# Shaping an antibody Fv against HypA

The target was the hydrogenase maturation nickel metallochaperone HypA from a Euryarchaeota archaeon.

Target sequence: MYKIATEEMAVVAIRNVFAKHRTIASQRLLKSLVDKEMEEGGEPYKIAEKRLRFLTLDNGIATVLIEYRESETKRAISMCPVCGARLKRARNMTVFGGTVTLGYNCPSCGYNTGARRRVPVKYTFIRRK

Starting Fv, numbered sequentially along each chain: VH: EVKLQQSGAELVKPGASVKLSCTASGFTFSNFAMHWVKQRPGQGLEWIGRIEPEEGEIKYDPKFQGKATITVDMYSNIAYLRLTSLTSEDTAVYYCGRQEIVLSIQLWGAGTTVTVSS VL: DIELTQSPSSVPVTLGESVSISCRSSTSLDYINFPTLLYWFLQRPGQSPQLLIYYVSDRFSGVSDRFSGSGSGTDFTLRISRVEAGDFGVYYCLQKYLGRVTFGSGTKLEIK

Folding the sequences together gives this model.
């Protein structure tokens, strides 16, 4: 059974990991390293990947590069998969005077679906400074 | 549309308690830190506290420890602020705010006026 | 227990002039290998605060380059060049550390 870390405990562990690694090529790897760092205290702490991303970014520890793939199906989504904000429609005029939807943008974090929905497939974390 | 709708003005007596609400439209609280901020008439902004996404860790400014209680109903998408033992010092506008990653508090409610009259 | 004190508390300014607003922290906000989470907001009369600057000096999208932020340690400055009518209101610095937030005391920019 794993305990839920406080923000203070998690951020210390995240900072310690980034003291040793300027770049971490996946969210799974970052979680593995941070979980190990917290376990050195003798208690079974783990951090969920979504919370780990939130705390890493919110505390300014790293920036993230997002790699995408294009979705094979054009499934409608209304919420940003990165930050949860409601997506906005991006439009353009056609040559025949109508409008066409180019995709959906997240006004909060910059995610976009493109012409087809883009799916984040990899997060690379880069230590600030 | 993405917005925060706050409950209506409150007129309360000293010593009473009040519970303010903040309803999310167009998003869910599970993905965002939510803040409460106080502004007394003609005065500056005072941070009350924050509840973080998912795990729900709550932090308060020491001034508000024991005065304010922050809760969230994830099912109804409503954040609450309870204020107790009200005095004239608690007369203020109370804002809820949604935090954006990197950018701090970006989406604000219109505020709820609480008036504590003797 | 970080306090942010702004000076001046109020400043009358003529349109077209430049002005600087100071924010002083009770403790250093410098962190090794991490940015200082120091922000500037403008609250116009009757409105909610709006973000101008994040991370000391980064302008938020759509904010005029007439606004610039600088500073380190305990001392931070917002500079506004060529003040326009829309710039009047109360300016707040804000800092964040491990989920805790402090607002500065506020600086009211008034027409002279």
């Amino acid at each position: 059974m794993y305990k839920i870390a406080t923000e203070e405990m998690a951020v210390v562990a995240i900072r310690n990991v980034f003291a040793k690694h300027r770049t971490i090529a996946s969210q799974r790897l970052l979680k593995s390293l941070v979980d190990k760092e917290m376990e050195e205290g003798g208690e079974p702490y783990k951090i969920a990947e979504k919370r780990l991303r939130f705390l890493t970014l919110d505390n300014g520890i790293a920036t993230v590069l997002i790699e995408y793939r294009e979705s094979e199906t054009k499934r409608a989504i209304s919420m940003c998969p990165v930050c949860g904000a409601r997506l906005k429609r991006a439009r353009n005029m056609t040559v025949f005077g109508g409008t066409v939807t180019l995709g959906y943008n997240c006004p909060s974090c910059g995610y976009n679906t493109g012409a087809r929905r883009r799916v984040p497939v990899k997060y690379t974390f880069i230590r600030r400074k | 549309e993405v917005k925060l709708q706050q409950s209506g003005a409150e007129l309360v007596k000293p010593g009473a308690s009040v519970k303010l609400s903040c309803t999310a439209s167009g998003f869910t609280f599970s993905n965002f830190a939510m803040h409460w901020v106080k502004q007394r008439p003609g005065q500056g902004l005072e941070w009350i506290g924050r509840i973080e996404p998912e795990e729900g860790e709550i932090k308060y400014d020491p001034k508000f420890q024991g005065k304010a209680t922050i809760t969230v109903d994830m099912y109804s998408n409503i954040a609450y602020l309870r204020l107790t033992s009200l005095t004239s010092e608690d007369t203020a506008v109370y804002y809820c705010g949604r935090q954006e990653i990197v950018l701090s508090i970006q989406l604000w409610g219109a505020g709820t006026t609480v008036t504590v009259s003797s | 227990d970080i306090e942010l004190t702004q000076s001046p508390s109020s400043v009358p300014v003529t349109l077209g002039e430049s002005v600087s607003i100071s924010c002083r922290s009770s403790t250093s906000l410098d962190y090794i290998n991490f940015p200082t989470l120091l922000y500037w907001f403008l609250q116009r009369p009757g409105q909610s605060p709006q973000l101008l600057i994040y991370y000391v000096s980064d302008r938020f999208s759509g904010v005029s380059d007439r606004f610039s932020g600088s500073g380190s340690g305990t001392d931070f400055t917002l500079r506004i060049s060529r003040v326009e009518a829309g710039d009047f209101g109360v300016y707040y610095c804000l800092q964040k550390y491990l989920g805790r937030v402090t607002f500065g005391s506020g600086t009211k920019l008034e027409i002279k």

All structures and binding outcomes here are predictions, with no measured affinities behind them.

## CDR-H1 and the second loops

The first variant swapped VH Ser30, which had no steady target contact, to Thr. With Thr in place, the binder was predicted to bind worse, so the starting design remained the template, the best so far. Thr30 made no steady contact either, and although VH Ile101 and Val102 gained packing, the contacts did not explain the loss.

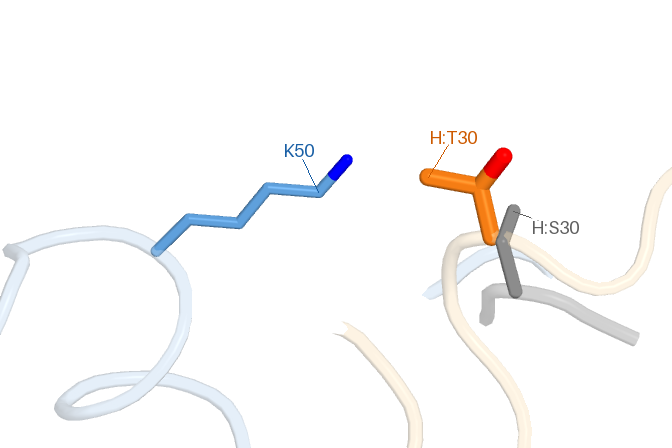
VH Ser30 to Thr near target Lys50, with the old side chain gray, the new one orange and the target blue. In every panel, a dashed line is a polar contact in that particular model; the discussion ignores those that don't recur across predictions.

Next came VH Glu55 to Tyr and VL Tyr55 to Trp. The glutamate had rested on target Ile4 and Arg51, the tyrosine on target Arg128. Compared with the template, the pair produced tighter predicted binding and was carried forward. VH Tyr55 kept both partners, VL Trp55 added target Gly60, and VH Glu100 gained a salt bridge to target Arg86. Broader aromatic surfaces may have packed better, though neither swap was tested alone.

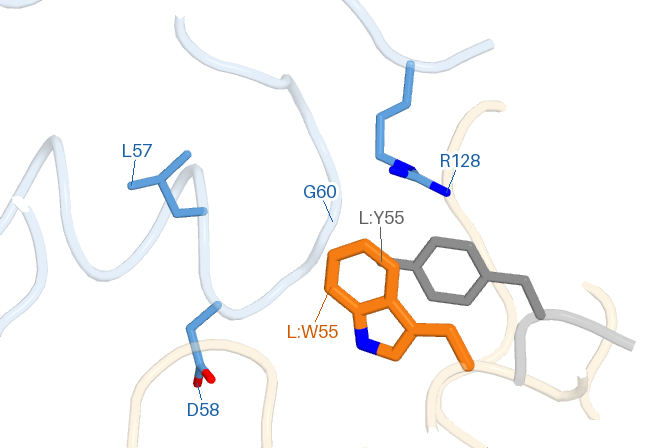
VL Tyr55 to Trp beside target Leu57, Asp58, Gly60 and Arg128.

VH Tyr55, on target Ile4 and Arg51, then went to Asp, while VL Gly99, grazing target Glu7, went to Leu. These swaps rendered the modelled binder far less sticky and were dropped. No reliable pose emerged, so lost aromatic packing and crowding at the former glycine were only possible causes.

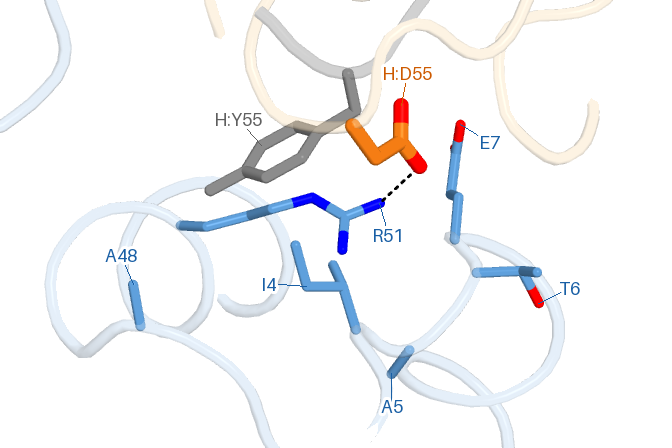
VH Tyr55 to Asp near target Ile4, Glu7 and Arg51.

## Around the target's N-terminal helix

VL Asn33, which had no steady partner, became Asp. With this swap, the binder was expected to bind about as well, and the template stayed. Asp33 formed a salt bridge with target Arg15, perhaps worth little more than the interactions with water it replaced.

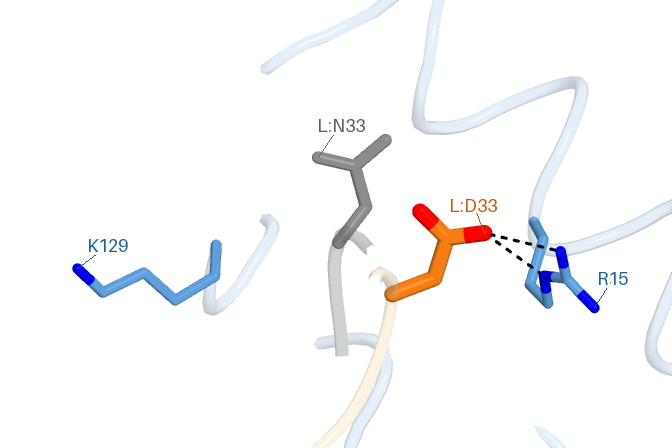
VL Asn33 to Asp near target Arg15 and Lys129.

Another variant paired VH Glu57 to Leu with VL Leu98 to Glu. The glutamate had touched target Thr6, hydrogen-bonded to the backbone of target Glu7 and bridged to target Arg51; the leucine had lain against target Glu8 and Val11. Predicted binding was far looser than the template's, and the pair was discarded. The binder could not be placed reliably, but it may have suffered from losing polar bonds while bringing a negative charge up to target Glu8.

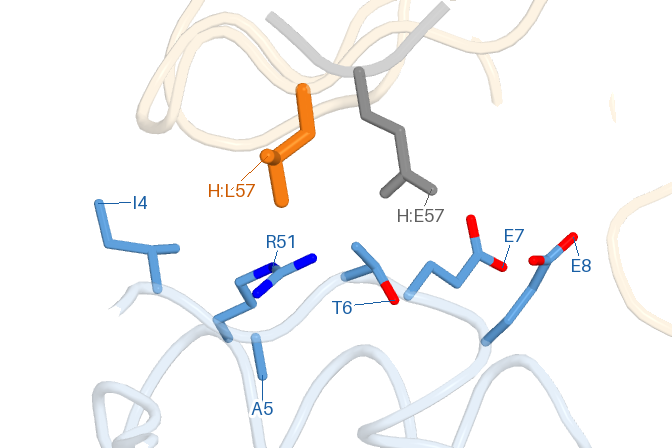
VH Glu57 to Leu near target Thr6, Glu7, Glu8 and Arg51.

VL Leu98, on target Glu8 and Val11, next became His, while VH Leu103, on target Pro107 and Ser108, became Ile. This left the binder less sticky in the prediction, and neither swap was kept. VL His98 lost target Val11, VH Ile103 only brushed target Ser108, and VH Lys59 lost its bridge to target Glu8. The leucines probably fitted these surfaces better.

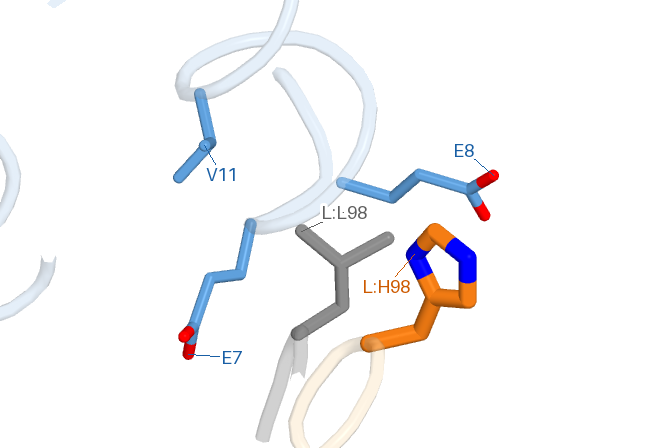
VL Leu98 to His beside target Glu7, Glu8 and Val11.

## CDR-H3 and the surrounding loops

VH Val102 to Gly came with VL Ser61 to His. The valine had touched target Ser108 and bonded through its backbone to target Asp58; the serine had packed against target Lys88 and made a backbone bond to it. With both in place, the binder was expected to bind about the same, leaving the template unchanged. VH Gly102 kept the backbone bond, which needs no side chain, and VL His61 still engaged target Lys88, which may explain the tolerance.

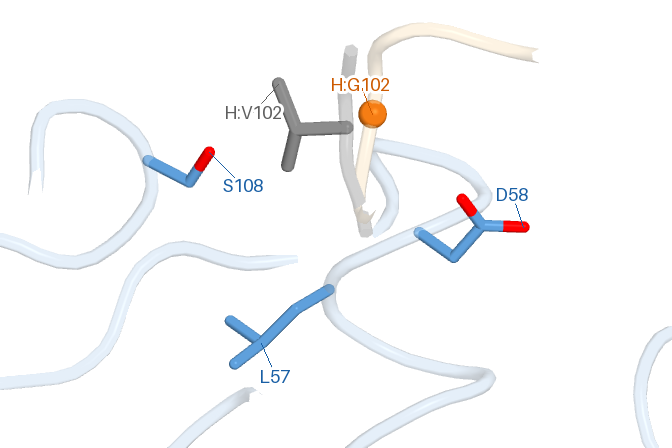
VH Val102 to Gly near target Leu57, Asp58 and Ser108.

The same VH Val102 then went to Pro, while VH Glu57, partner of target Thr6, Glu7 and Arg51, went to Asn. Against the template, this gave looser computed binding and was set aside. VH Asn57 only grazed target Arg51, and VH Pro102 lost the bond to target Asp58. Unlike glycine, proline has no backbone NH to donate, a possible cause alongside the glutamate's lost bonds.

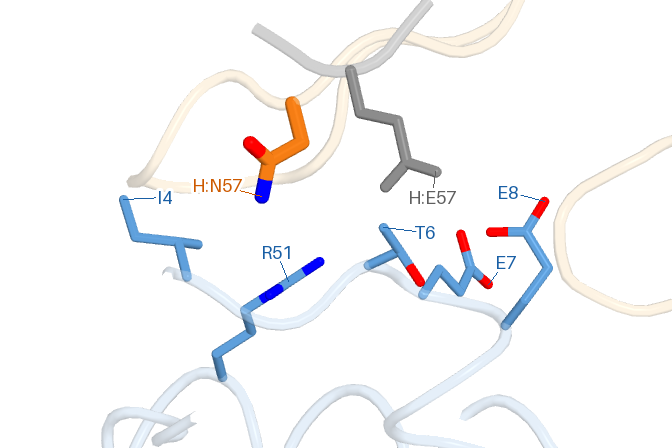
VH Glu57 to Asn near target Thr6, Glu7 and Arg51.

Three VL swaps followed: Asn33 to Leu, Ser61 to Leu and Gly99 to Asp. The asparagine had lacked steady contacts, the serine had held target Lys88, and the glycine had brushed target Glu7. Together they made the modelled binder far less sticky and were dropped. There was no dependable pose to inspect, though VL Asp99 might have crowded or repelled target Glu7.

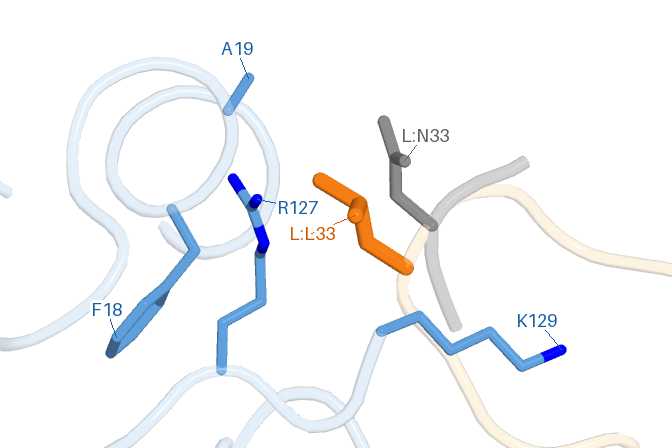
VL Asn33 to Leu, overlaid on the template's pose, near target Phe18, Ala19, Arg127 and Lys129.

VH Ser30 to Thr returned alongside VH Leu103 to Tyr. Only the leucine had steady partners, target Pro107 and Ser108. With these swaps, the binder was predicted to bind much as before, and the template stood. VH Thr30 grazed target Lys50, and VH Tyr103 hydrogen-bonded to the backbone of target Pro107, perhaps a fair trade for the lost packing.

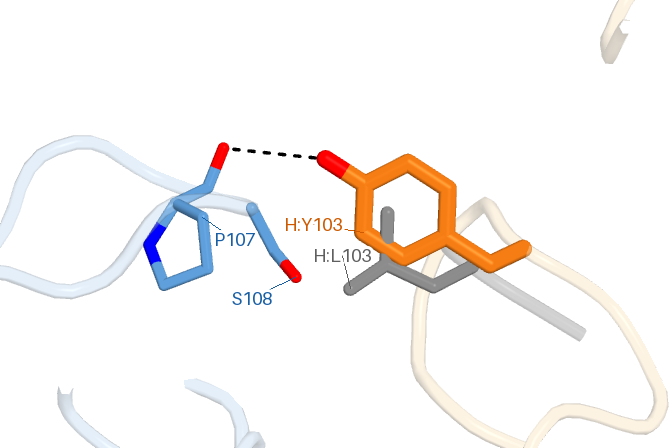
VH Leu103 to Tyr beside target Pro107 and Ser108.

## Around target Asp58

One variant combined VH Asn31 to Ser, VL Trp55 to Tyr and VL Lys96 to Arg. On the target, the asparagine had touched Lys50 and Phe54, the tryptophan Gly60 and Arg128, and the lysine had bridged to Asp58. Predicted binding was roughly equivalent to that of the template, which stayed. VH Ser31 lost its contacts and VL Tyr55 lost target Gly60, but VL Arg96 kept the bridge and added a bond to the backbone of target Asp58, possibly compensating.

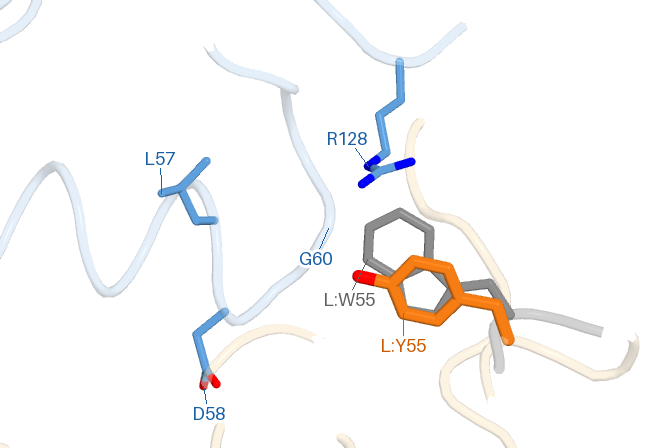
VL Trp55 to Tyr near target Leu57, Asp58, Gly60 and Arg128.

VH Gln99, hydrogen-bonded to target Asp58, was swapped alone to Arg. This rendered the binder stickier in the prediction, and the variant became the template. VH Arg99 formed salt bridges with target Glu7 and Asp58, suggesting that a long, positive side chain suited this acidic patch better than a neutral amide.

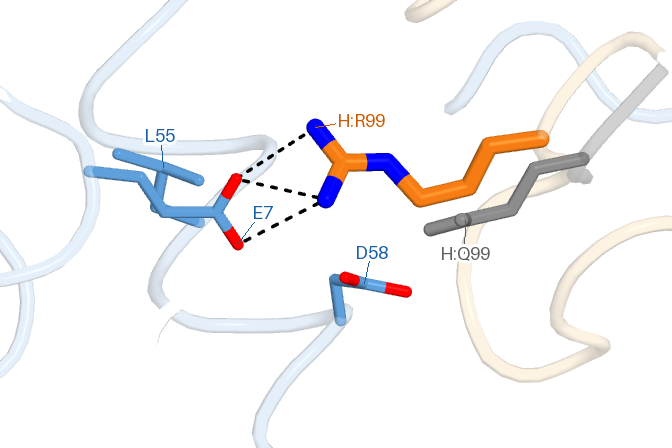
VH Gln99 to Arg near target Glu7, Leu55 and Asp58.

## CDR-L1 and the target's basic edge

VL Tyr31, in slight contact with target Lys129, became Val. With valine there, the binder was predicted to bind about the same, and the swap was not kept. VL Val31 merely brushed target Arg15, so neither side chain seemed to contribute much.

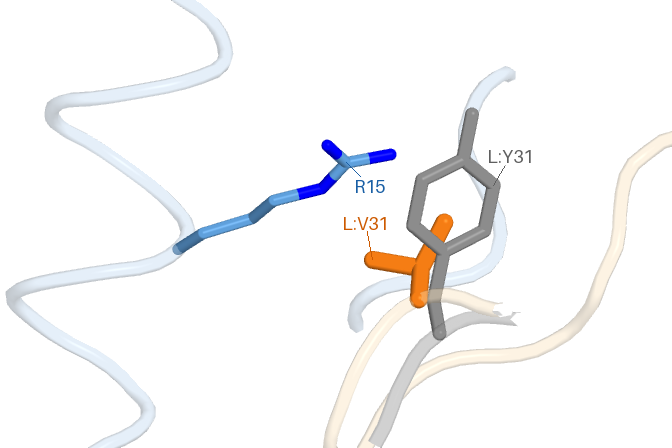
VL Tyr31 to Val near target Arg15.

VH Glu100 to Tyr was then paired with VL Phe34 to Glu. In this template the glutamate had lightly touched target Asp58, Ala85 and Arg86, while the phenylalanine had packed against target Arg15 and Ile61. The pair produced far looser predicted binding and was discarded. VH Tyr100 lay on target Ser108, and VL Glu34 reached target Arg15 and Lys129 but lost target Ile61. Polar contacts may have been a poor substitute for that hydrophobic packing.

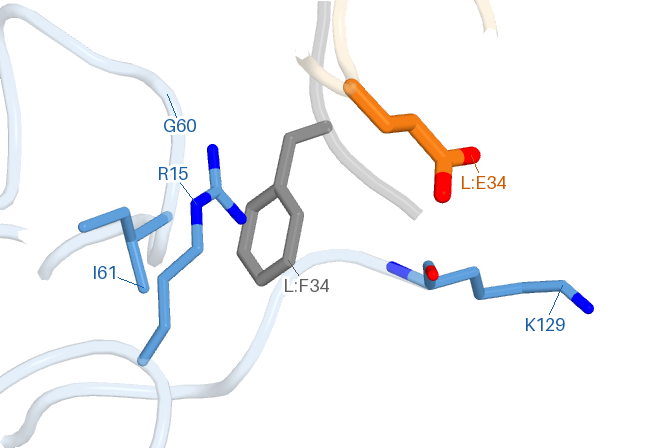
VL Phe34 to Glu near target Arg15, Ile61 and Lys129.

Those positions changed again, VH Glu100 to Phe and VL Phe34 to Trp, while VH Glu57, then resting on target Thr6, went to Leu. The modelled binder became far less sticky, and the template stood. VH Phe100 packed against target Met79, Ala85 and Arg86, VL Trp34 kept the phenylalanine's partners, and VH Leu57 made only glancing contacts. The contacts hardly explained so large a drop, though removing two acids near target arginines may have mattered.

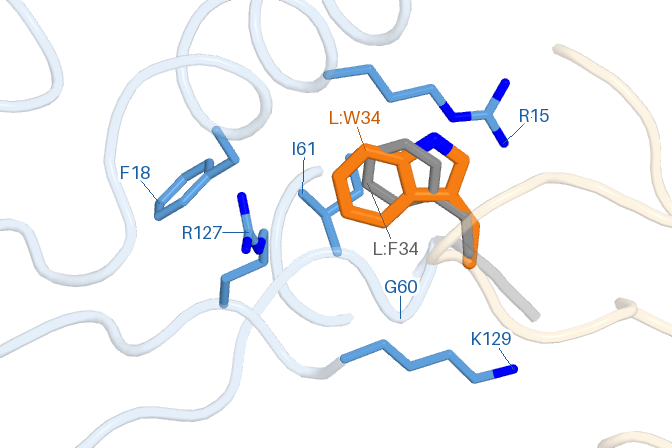
VL Phe34 to Trp near target Arg15, Phe18 and Ile61.

Next, VH Ser30 to Thr joined VL Ile32 to Glu and VL Trp55 to Tyr. Only the tryptophan had steady partners, target Gly60 and Arg128. With all three in place, the binder was predicted to bind better and became the template. VL Tyr55 kept both partners and hydrogen-bonded to the backbone of target Leu57, while VH Thr30 grazed target Lys50. VL Glu32 made no steady contact but might have attracted this basic edge from a distance. No swap could be credited alone, and the other two had each appeared before without a gain.

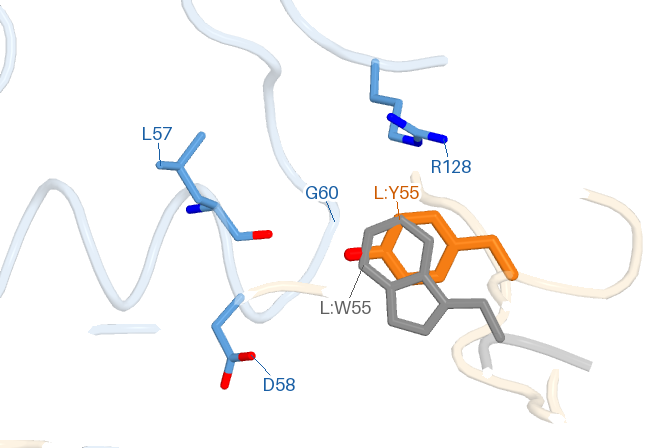
VL Trp55 to Tyr beside target Leu57, Asp58, Gly60 and Arg128.

VL Asn33, now brushing target Arg127 and Lys129, again became Asp. Compared with the template, it gave about equivalent computed binding and was left out. VL Asp33 bridged to target Arg127 this time, and competition from water may again have offset the benefit.

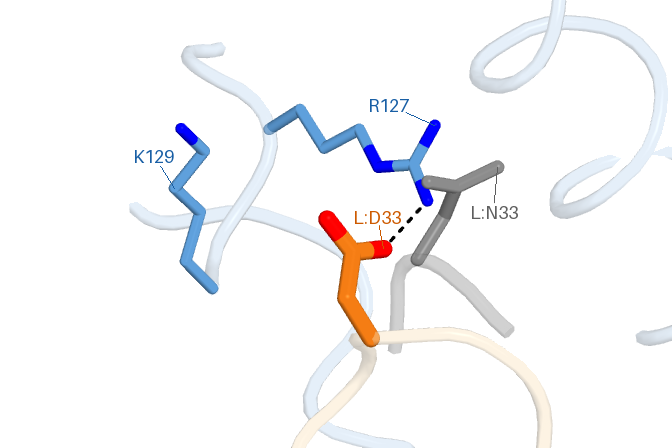
VL Asn33 to Asp near target Arg127 and Lys129.

## The whole interface

The best design carried VH Ser30 to Thr, VH Glu55 to Tyr, VH Gln99 to Arg and VL Ile32 to Glu, with VL Tyr55 restored. It was predicted to bind far better than the start, with a confidently modelled interface.

Final sequence: VH: EVKLQQSGAELVKPGASVKLSCTASGFTFTNFAMHWVKQRPGQGLEWIGRIEPEYGEIKYDPKFQGKATITVDMYSNIAYLRLTSLTSEDTAVYYCGRREIVLSIQLWGAGTTVTVSS VL: DIELTQSPSSVPVTLGESVSISCRSSTSLDYENFPTLLYWFLQRPGQSPQLLIYYVSDRFSGVSDRFSGSGSGTDFTLRISRVEAGDFGVYYCLQKYLGRVTFGSGTKLEIK

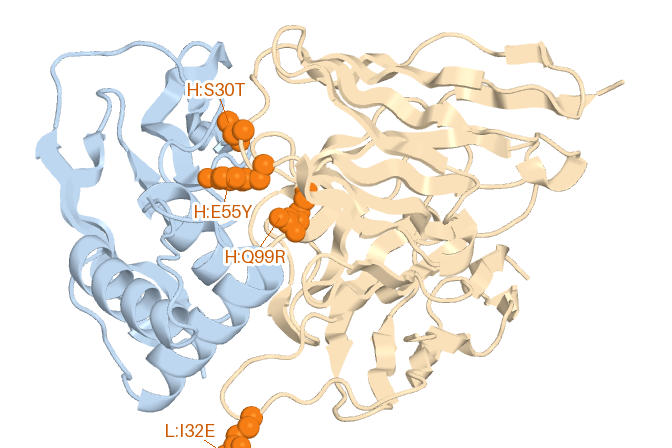
The final complex, with the target pale blue, the binder pale orange and side chains that differ from the start as orange spheres.

The predictions favored positive side chains facing target Asp58: Arg at VH 99, the only gain traced to a single swap, and Lys or Arg at VL 96. They favored aromatic rings at VH 55 against target Ile4 and Arg51, at VL 55 against target Gly60 and Arg128, and at VL 34, where Phe covered target Arg15, Phe18 and Ile61. The best design also kept VL Leu98 on target Val11, VH Glu57 and Glu100 paired with target Arg51 and Arg86, and a hydrophobic CDR-H3 tip at VH 101 to 103 across target Phe54, Leu57 and Pro107.

The predictions disfavored variants that replaced VH Glu57, VH Glu100, VL Phe34, VL Leu98 or VL Gly99, or put Pro at VH 102, although each of those swaps came with others. An extra salt bridge from VL 33 brought no clear predicted gain, so a new contact alone was not enough.